The target is a ParB/Sulfiredoxin domain-containing protein from Geomicrobium.

Target sequence: MQITDLNEWLYMDEVMRSFKKDDMYFCEFGITYIHPDDVIALSHRKVLRQQKLDRLKEAYKRRGEWYDDPADPIALLLLPDGRFGIRHGNHRIYLAKKQNITKVRALVDIFIPKSLIPIELQNHIQSCEQEIATLKRNMKNIDHLLKAQPLSNESLVIERKLLKTAYNKQVQKLNDRLLEEATKLQLIPIKL

Starting minibinder: MFFFFNLDLSPDEFLPLLRASIAYLEENGRDSDDVRDFLENYDPDDPNAVFFFFFFFGDELDD

Co-folded model of the target and the binder:
């Protein structure tokens, strides 16, 4: 039931052996279309299952075409050489390669080495990260209070919603700033 | 944005999380093989282990 023709694939734990999380900023490039041949690494030691591939084949055959599920996108990491590793969607990428599909919809993530970022910007990012952490902590505190109060508390629900909106806005603002910097540093291939 | 979590879990904190994740998947009739493989290969001296776990499995375990 396992697929054994993976000799040309890499694995993300091998590709990221020298990776140090604390030396990197993370940002999301977003949804884009990529060529499956640019994907070179399976997620951490993933074993592909023939039964899952057969179910995908039958689903696409019934539709008459390749289908990108908007609710469950393939998720990829951009690698330093401009190719991708898989975070989510191993069977779909494998099948797309076998079926000679030339474009698949994917959510692409990017890491940016902190050493490439000017210290003044790093200080700004740290301040943004601290604000985001505070918003997240405040939402967790409200969640605990709501669990301890089985009766509805409209005031806490409204405050939780306002915190979520502020959290999402700050996360997006930080992501946009990091993406701008990644573009300036030429870390994003033109094809994206 | 996943990476705003505190991922500085010690092995004493992380190993119970790994075992609970496996139990969660199995109690819900879901495939736990990849998480079991992760646990079997876990190196407590690897500073990236906690990060990799959430990077690869975080979305799957939120379900």
């Amino acid at each position: 039931m396992q697929i054994t023709d993976l000799n040309e694939w890499l694995y993300m734990d091998e590709v990221m052996r020298s990776f140090k999380k604390d030396d990197m900023y993370f940002c999301e490039f977003g949804i884009t279309y990529i060529h499956p041949d640019d994907v070179i690494a399976l997620s951490h030691r993933k074993v592909l299952r023939q039964q899952k591939l057969d179910r995908l084949k039958e689903a696409y055959k019934r539709r008459g075409e390749w289908y990108d599920d908007p609710a469950d996108p393939i998720a990829l990491l951009l690698l330093p050489d401009g190719r991708f590793g898989i975070r989510h969607g191993n069977h779909r990428i494998y099948l797309a390669k076998k079926q000679n599909i030339t474009k698949v919809r994917a959510l692409v993530d990017i890491f940016i080495p902190k050493s490439l970022i000017p210290i003044e910007l790093q200080n700004h990012i740290q301040s943004c990260e601290q604000e985001i952490a505070t918003l997240k902590r405040n939402m967790k505190n409200i969640d605990h209070l709501l669990k301890a109060q089985p009766l509805s508390n409209e005031s806490l629900v409204i405050e939780r919603k306002l915190l979520k909106t502020a959290y999402n806005k700050q996360v997006q603002k930080l992501n946009d700033r990091l993406l701008e910097e990644a573009t300036k540093l030429q870390l994003i291939p033109i094809k994206l | 944005m996943f990476f705003f979590f505190n991922l500085d879990l010690s092995p004493d904190e992380f190993l119970p999380l790994l075992r609970a994740s496996i139990a969660y998947l199995e109690e819900n009739g879901r495939d736990s093989d990849d998480v079991r493989d992760f646990l079997e290969n876990y190196d407590p001296d690897d500073p990236n282990a906690v990060f990799f776990f959430f990077f690869f499995f975080g979305d799957e375990l939120d379900d």

Every structure and binding outcome here comes from a model, and none has been measured.

## Candidate 1

We begin with N41A + D59G, which leaves predicted affinity about where it is. In the binder's second helix, Ala41 makes a backbone hydrogen bond to the target's Arg45, which Asn41 only grazes. In the third helix, Gly59 gives up the salt bridge from Asp59 to the target's Arg87. Gain and loss may cancel. The starting design remains our template.

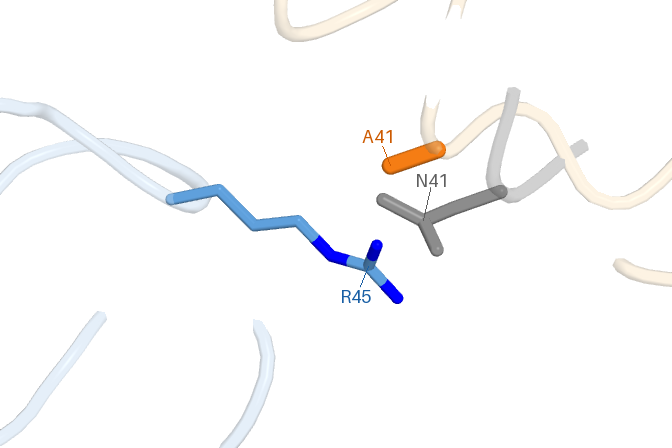
N41A beside Arg45, with the old side chain gray, the new one orange and target residues blue. In every panel, a dashed line is a polar contact in that particular model; only those that persist from model to model count as bonds in the text.

## Candidate 2

The F4L + F55H variant is predicted to bind far worse, and we drop it. In the template, Phe4, in the N-terminal loop, lies against the target's Glu129 and Ile132, and Phe55, in the third helix, against its Leu77 and Arg87. The model cannot place the variant reliably, so we cannot apportion blame.

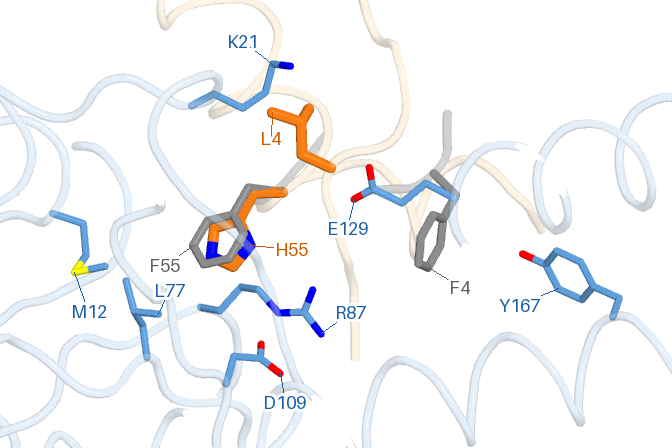
F4L + F55H overlaid on the template's pose, near target residues including Leu77, Arg87 and Glu129.

## Candidate 3

Between the template and F38M + F56K, the prediction strongly favors the template. Phe38, in the second helix, meets the target's His44, and Phe56, in the third, covers its Met12, Ser43 and Arg87. No dependable pose emerges for the variant. Lysine may be unwelcome beside an arginine, though Met38 could contribute too.

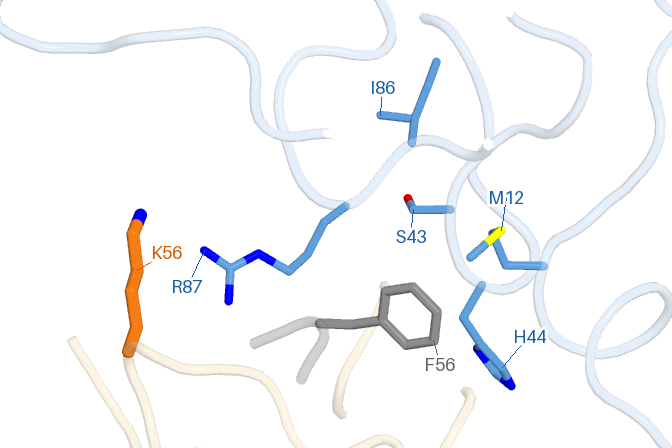
F56K overlaid on the template's pose, near the target's Met12, Ser43 and Arg87.

## Candidate 4

Next comes F55Q alone, and predicted affinity falls sharply, again without a trustworthy pose. A polar amide presumably cannot replace a broad, nonpolar ring against the target's Leu77 and the long side chain of Arg87.

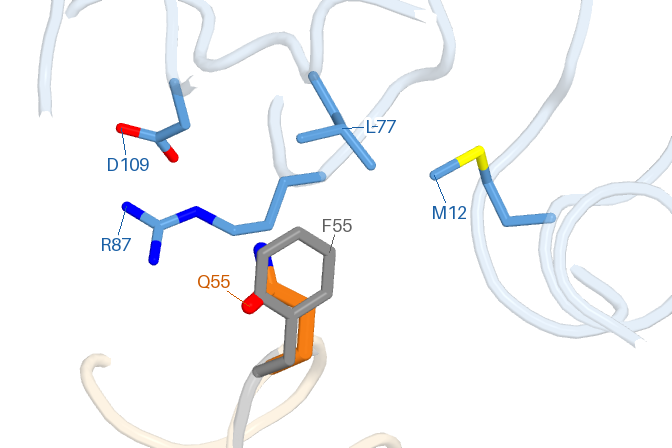
F55Q overlaid on the template's pose, near the target's Leu77 and Arg87.

## Candidate 5

We make F3W + F52L, and predicted binding improves. In the loop, Phe3 only brushes the target's Phe26, whereas Trp3 rests against its Lys136. In the third helix, Leu52 keeps the contact Phe52 has with the target's Met16 and adds Met12 and Asp13, perhaps fitting that helical surface better. Neither substitution is tested alone, and both go into the new template.

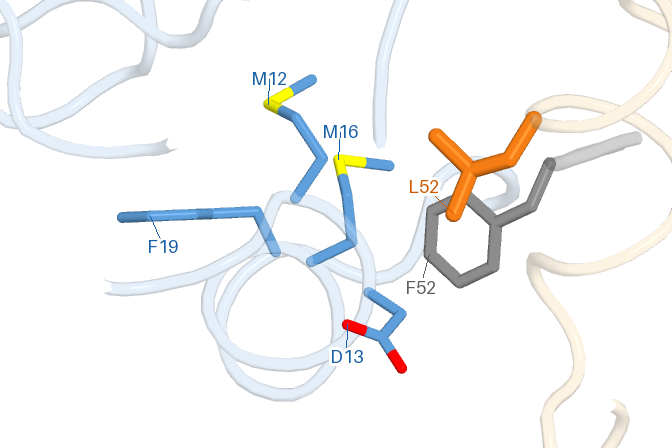
F52L with the target's Met12, Asp13, Met16 and Phe19.

## Candidate 6

With F55L + F57I, predicted affinity is badly compromised, and the model finds no convincing arrangement. Both sit in the third helix. Phe57 merely skims the target's His44, while Phe55 engages its Phe26, Leu77 and Arg87, making position 55 the likelier culprit. We keep the template.

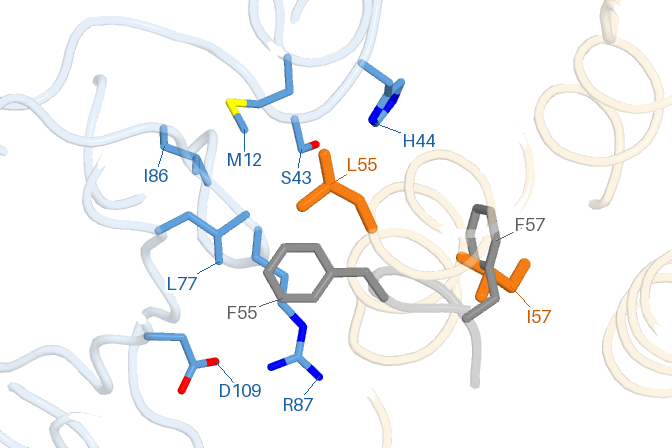
F55L + F57I overlaid on the template's pose, near target residues including His44, Leu77 and Arg87.

## Candidate 7

F5Q + D34H weakens predicted affinity. The loop's Phe5 spreads across the target's Lys21, Met24, Tyr25, Phe26 and Phe111, and Gln5 retains only Phe26. In the second helix, His34 loses the salt bridge from Asp34 to the target's Lys46. Either loss could matter, and the template stands.

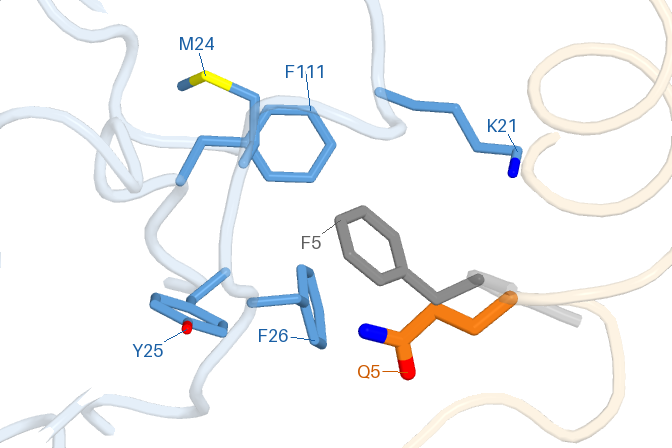
F5Q with the target's Lys21, Met24, Tyr25, Phe26 and Phe111.

## Candidate 8

The N48D variant is predicted to bind far better, and becomes the template. In the third helix, Asn48 hydrogen-bonds to the target's backbone at Met16 and Lys21. Asp48 instead forms salt bridges with its Arg17 and Lys21, so negative charge appears to suit this basic patch. The binder also repositions, bringing Trp3 onto the target's Phe26, and Asp31 and Asp33 to its Lys52.

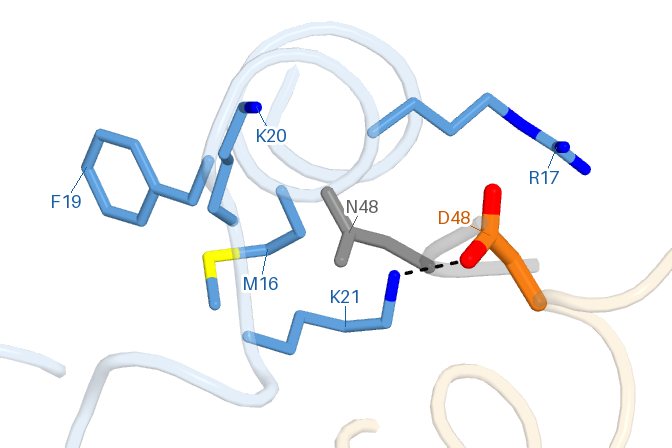
N48D with target residues including Met16, Arg17 and Lys21.

## Candidate 9

Set F55L + D59E against the template, and the template is by far the better predicted binder. Leu55 holds the target's Arg87 but loses Met12, Met16 and Leu77. Glu59 preserves the salt bridge to Arg87, yet the binder moves, and its Asp48 parts from the target's Lys21.

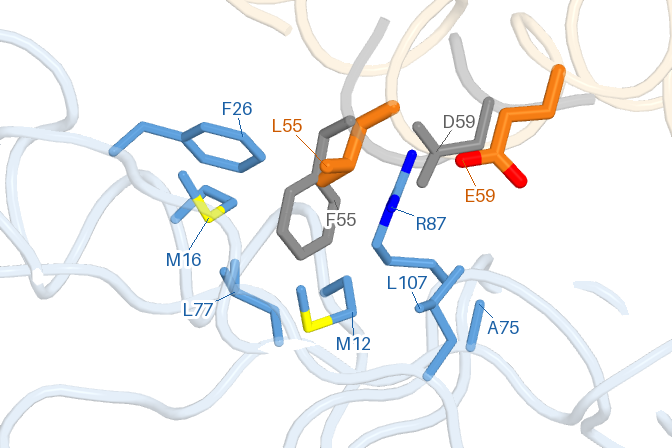
F55L + D59E with target residues including Met12, Met16, Leu77 and Arg87.

## Candidate 10

Now F55L by itself, and predicted affinity worsens. The backbone hydrogen bond to the target's Arg87 survives, but the contacts with Met12, Met16 and Leu77 disappear. Being hydrophobic is apparently not enough, since leucine lacks the ring's reach. Phe55 stays.

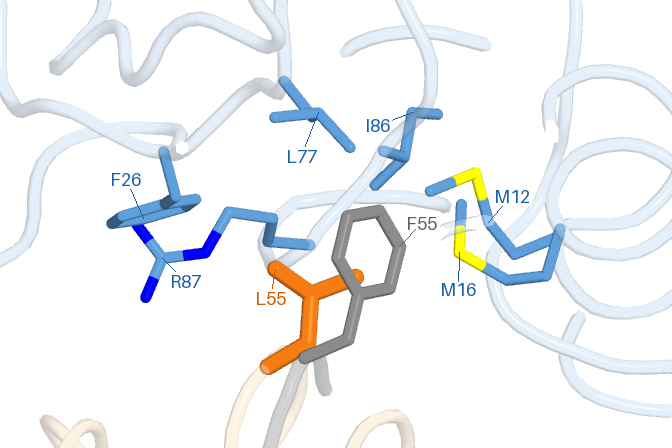
F55L with target residues including Met12, Met16, Leu77 and Arg87.

## Candidate 11

We try F2L + F55L, and the result is a steep predicted decline. Leu55 sheds the same contacts. In the loop, Phe2 lies against the target's Glu28, Val171, Gln172 and Asn175, while Leu2, in an altered pose, reaches only Phe26. The drop exceeds that for F55L alone, suggesting this ring matters too.

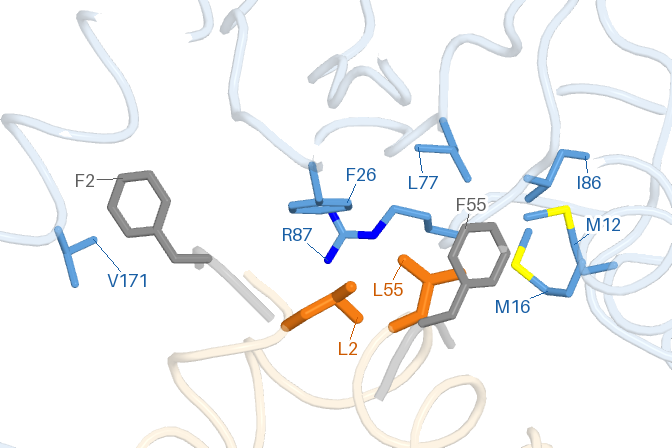
F2L + F55L with target residues including Phe26, Leu77, Arg87 and Val171.

## Candidate 12

For F4D + F55L, predicted affinity is reduced. The binder settles differently, with Asp4 just grazing the target's Lys136, where Phe4 meets its Phe26 and Cys27. Leu55 again misses the methionines and Leu77, which could suffice to explain the decline. The template is unchanged.

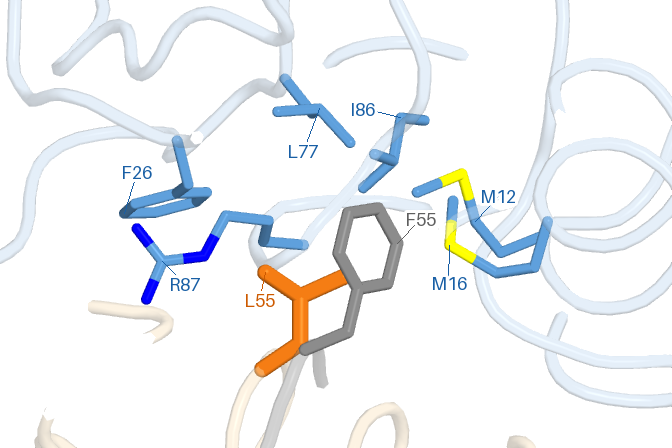
F55L with target residues including Met12, Phe26, Leu77 and Arg87.

## Candidate 13

F2Y lowers predicted affinity. Tyr2 hydrogen-bonds to the target's Glu129 and touches Leu174, abandoning the Phe2 site around Glu28 and Val171. The added hydroxyl may favor a different placement that does not repay the lost packing. We keep phenylalanine.

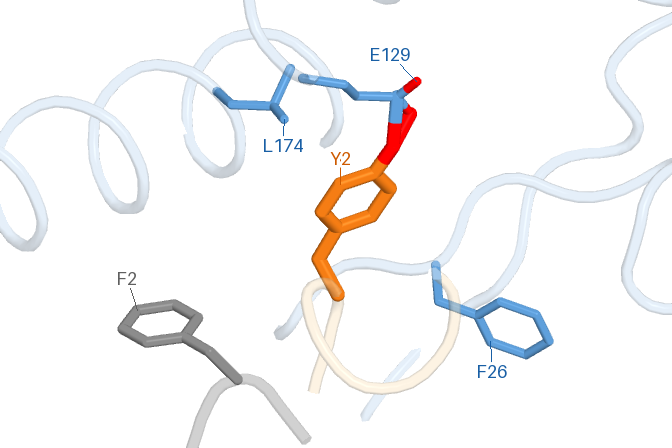
F2Y with the target's Phe26, Glu129 and Leu174, the old binder overlaid on the new pose.

## Candidate 14

The F2Y + D59E variant is expected to bind worse, so we set it aside. Tyr2 again leaves the Phe2 site, now only brushing the target's Arg87. Glu59 keeps the charge of Asp59 but this time makes no salt bridge to Arg87.

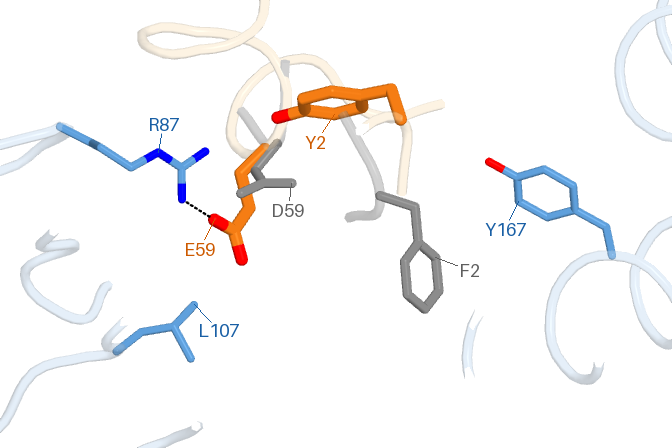
F2Y + D59E with the target's Arg87, Leu107 and Tyr167, the old binder overlaid on the new pose.

## Candidate 15

Of the template and F4D + L7T, the better predicted binder is the variant, which becomes our template. Asp4 trades the packing of Phe4 for a backbone hydrogen bond to the target's Lys136 and a hydrogen bond to its Tyr167. In the same loop, Thr7 lightly touches the target's Lys21, where Leu7 has no lasting contact. The new bonds may help, but candidate 12 carries Asp4 without them, and neither substitution is isolated.

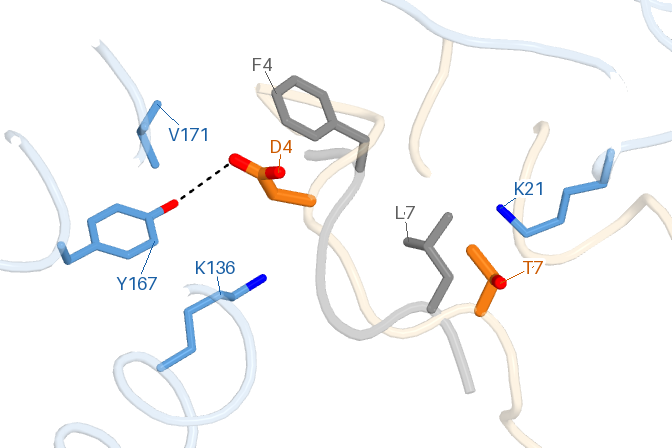
F4D + L7T with the target's Lys21, Lys136 and Tyr167, the old binder overlaid on the new pose.

## Candidate 16

On to D33E + D59Q, where predicted affinity goes down. In the second helix, Asp33 bridges the target's Arg49 and Lys52, but the longer Glu33 holds only Arg49. Neutral Gln59 cannot form the salt bridge to the target's Arg87. Both changes cost charge pairing, and we keep neither.

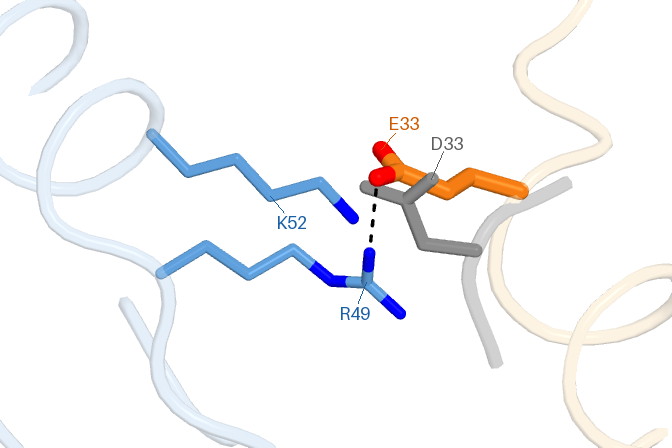
D33E with the target's Arg49 and Lys52.

## Candidate 17

We introduce F2Y + D46E, and predicted binding declines sharply. In this template Phe2 nestles against the target's Phe26, Arg87 and Asp109, and Tyr2 keeps only Phe26. Glu46, in the loop before the third helix, still pairs with the target's Arg17, but the binder is displaced and its Asp48 loses that arginine. The template stands.

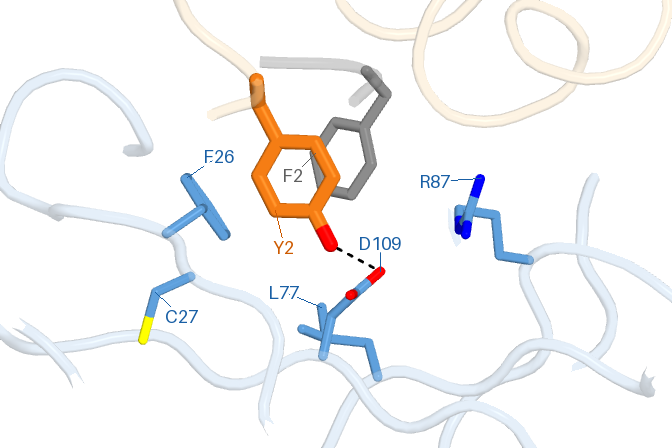
F2Y with target residues including Phe26, Arg87 and Asp109.

## Candidate 18

With F56E, predicted affinity is severely compromised, and we keep Phe56. Glu56 hydrogen-bonds to the target's Ser43 and His44 but gives up Met12, Asp13 and Arg87. As the binder moves, its Asp46 comes close to the like-charged Asp13 of the target. Polar bonds seem a poor exchange for the ring's packing.

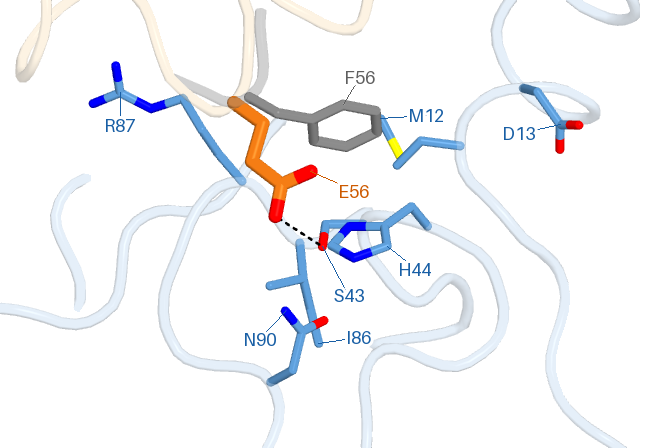
F56E with target residues including Met12, Asp13, Ser43, His44 and Arg87.

## What the predictions favor

The best design overall is candidate 15, carrying F3W + F4D + L7T + N48D + F52L. It is predicted to bind far better than the start, with a confidently modelled interface.

Final sequence: MFWDFNTDLSPDEFLPLLRASIAYLEENGRDSDDVRDFLENYDPDDPDAVFLFFFFFGDELDD

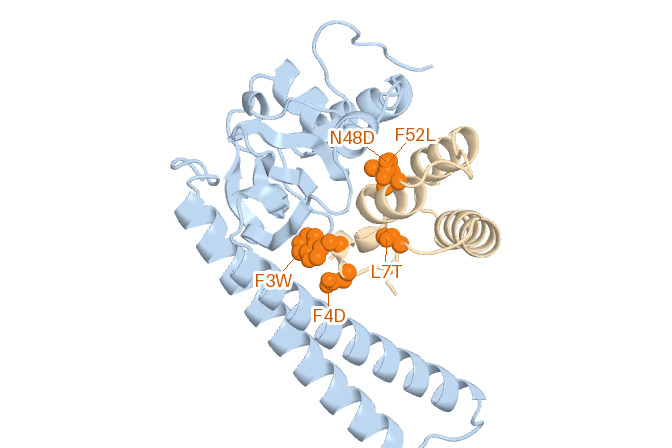
The final complex, target pale blue and binder pale orange, with side chains that differ from the start as orange spheres.

The predictions favor a nonpolar face on the binder's third helix. Phe55 and Phe56 cover the target's Met12 and Arg87, with Phe51 and Leu52 alongside at its Met16. The N-terminal loop adds Phe2 and Trp3 against the target's Phe26 and Asp109, and Asp4 bonding to its Lys136 and Tyr167, although positions 3, 4 and 52 improve only in paired substitutions.

Around this core, the models favor acidic side chains facing the target's basic ones. Asp46 and Asp48 meet Arg17, while Asp31, Asp33 and Asp37 share Arg49 and Lys52. Asp48 has the clearest support, and the bridge from Asp59 to the target's Arg87 may be dispensable.

They disfavor smaller or polar residues at binder position 55, charge at 56, and tyrosine or leucine at 2. Even lengthening an aspartate to glutamate deserves caution, since every candidate that does so, always with another substitution, is predicted to bind worse.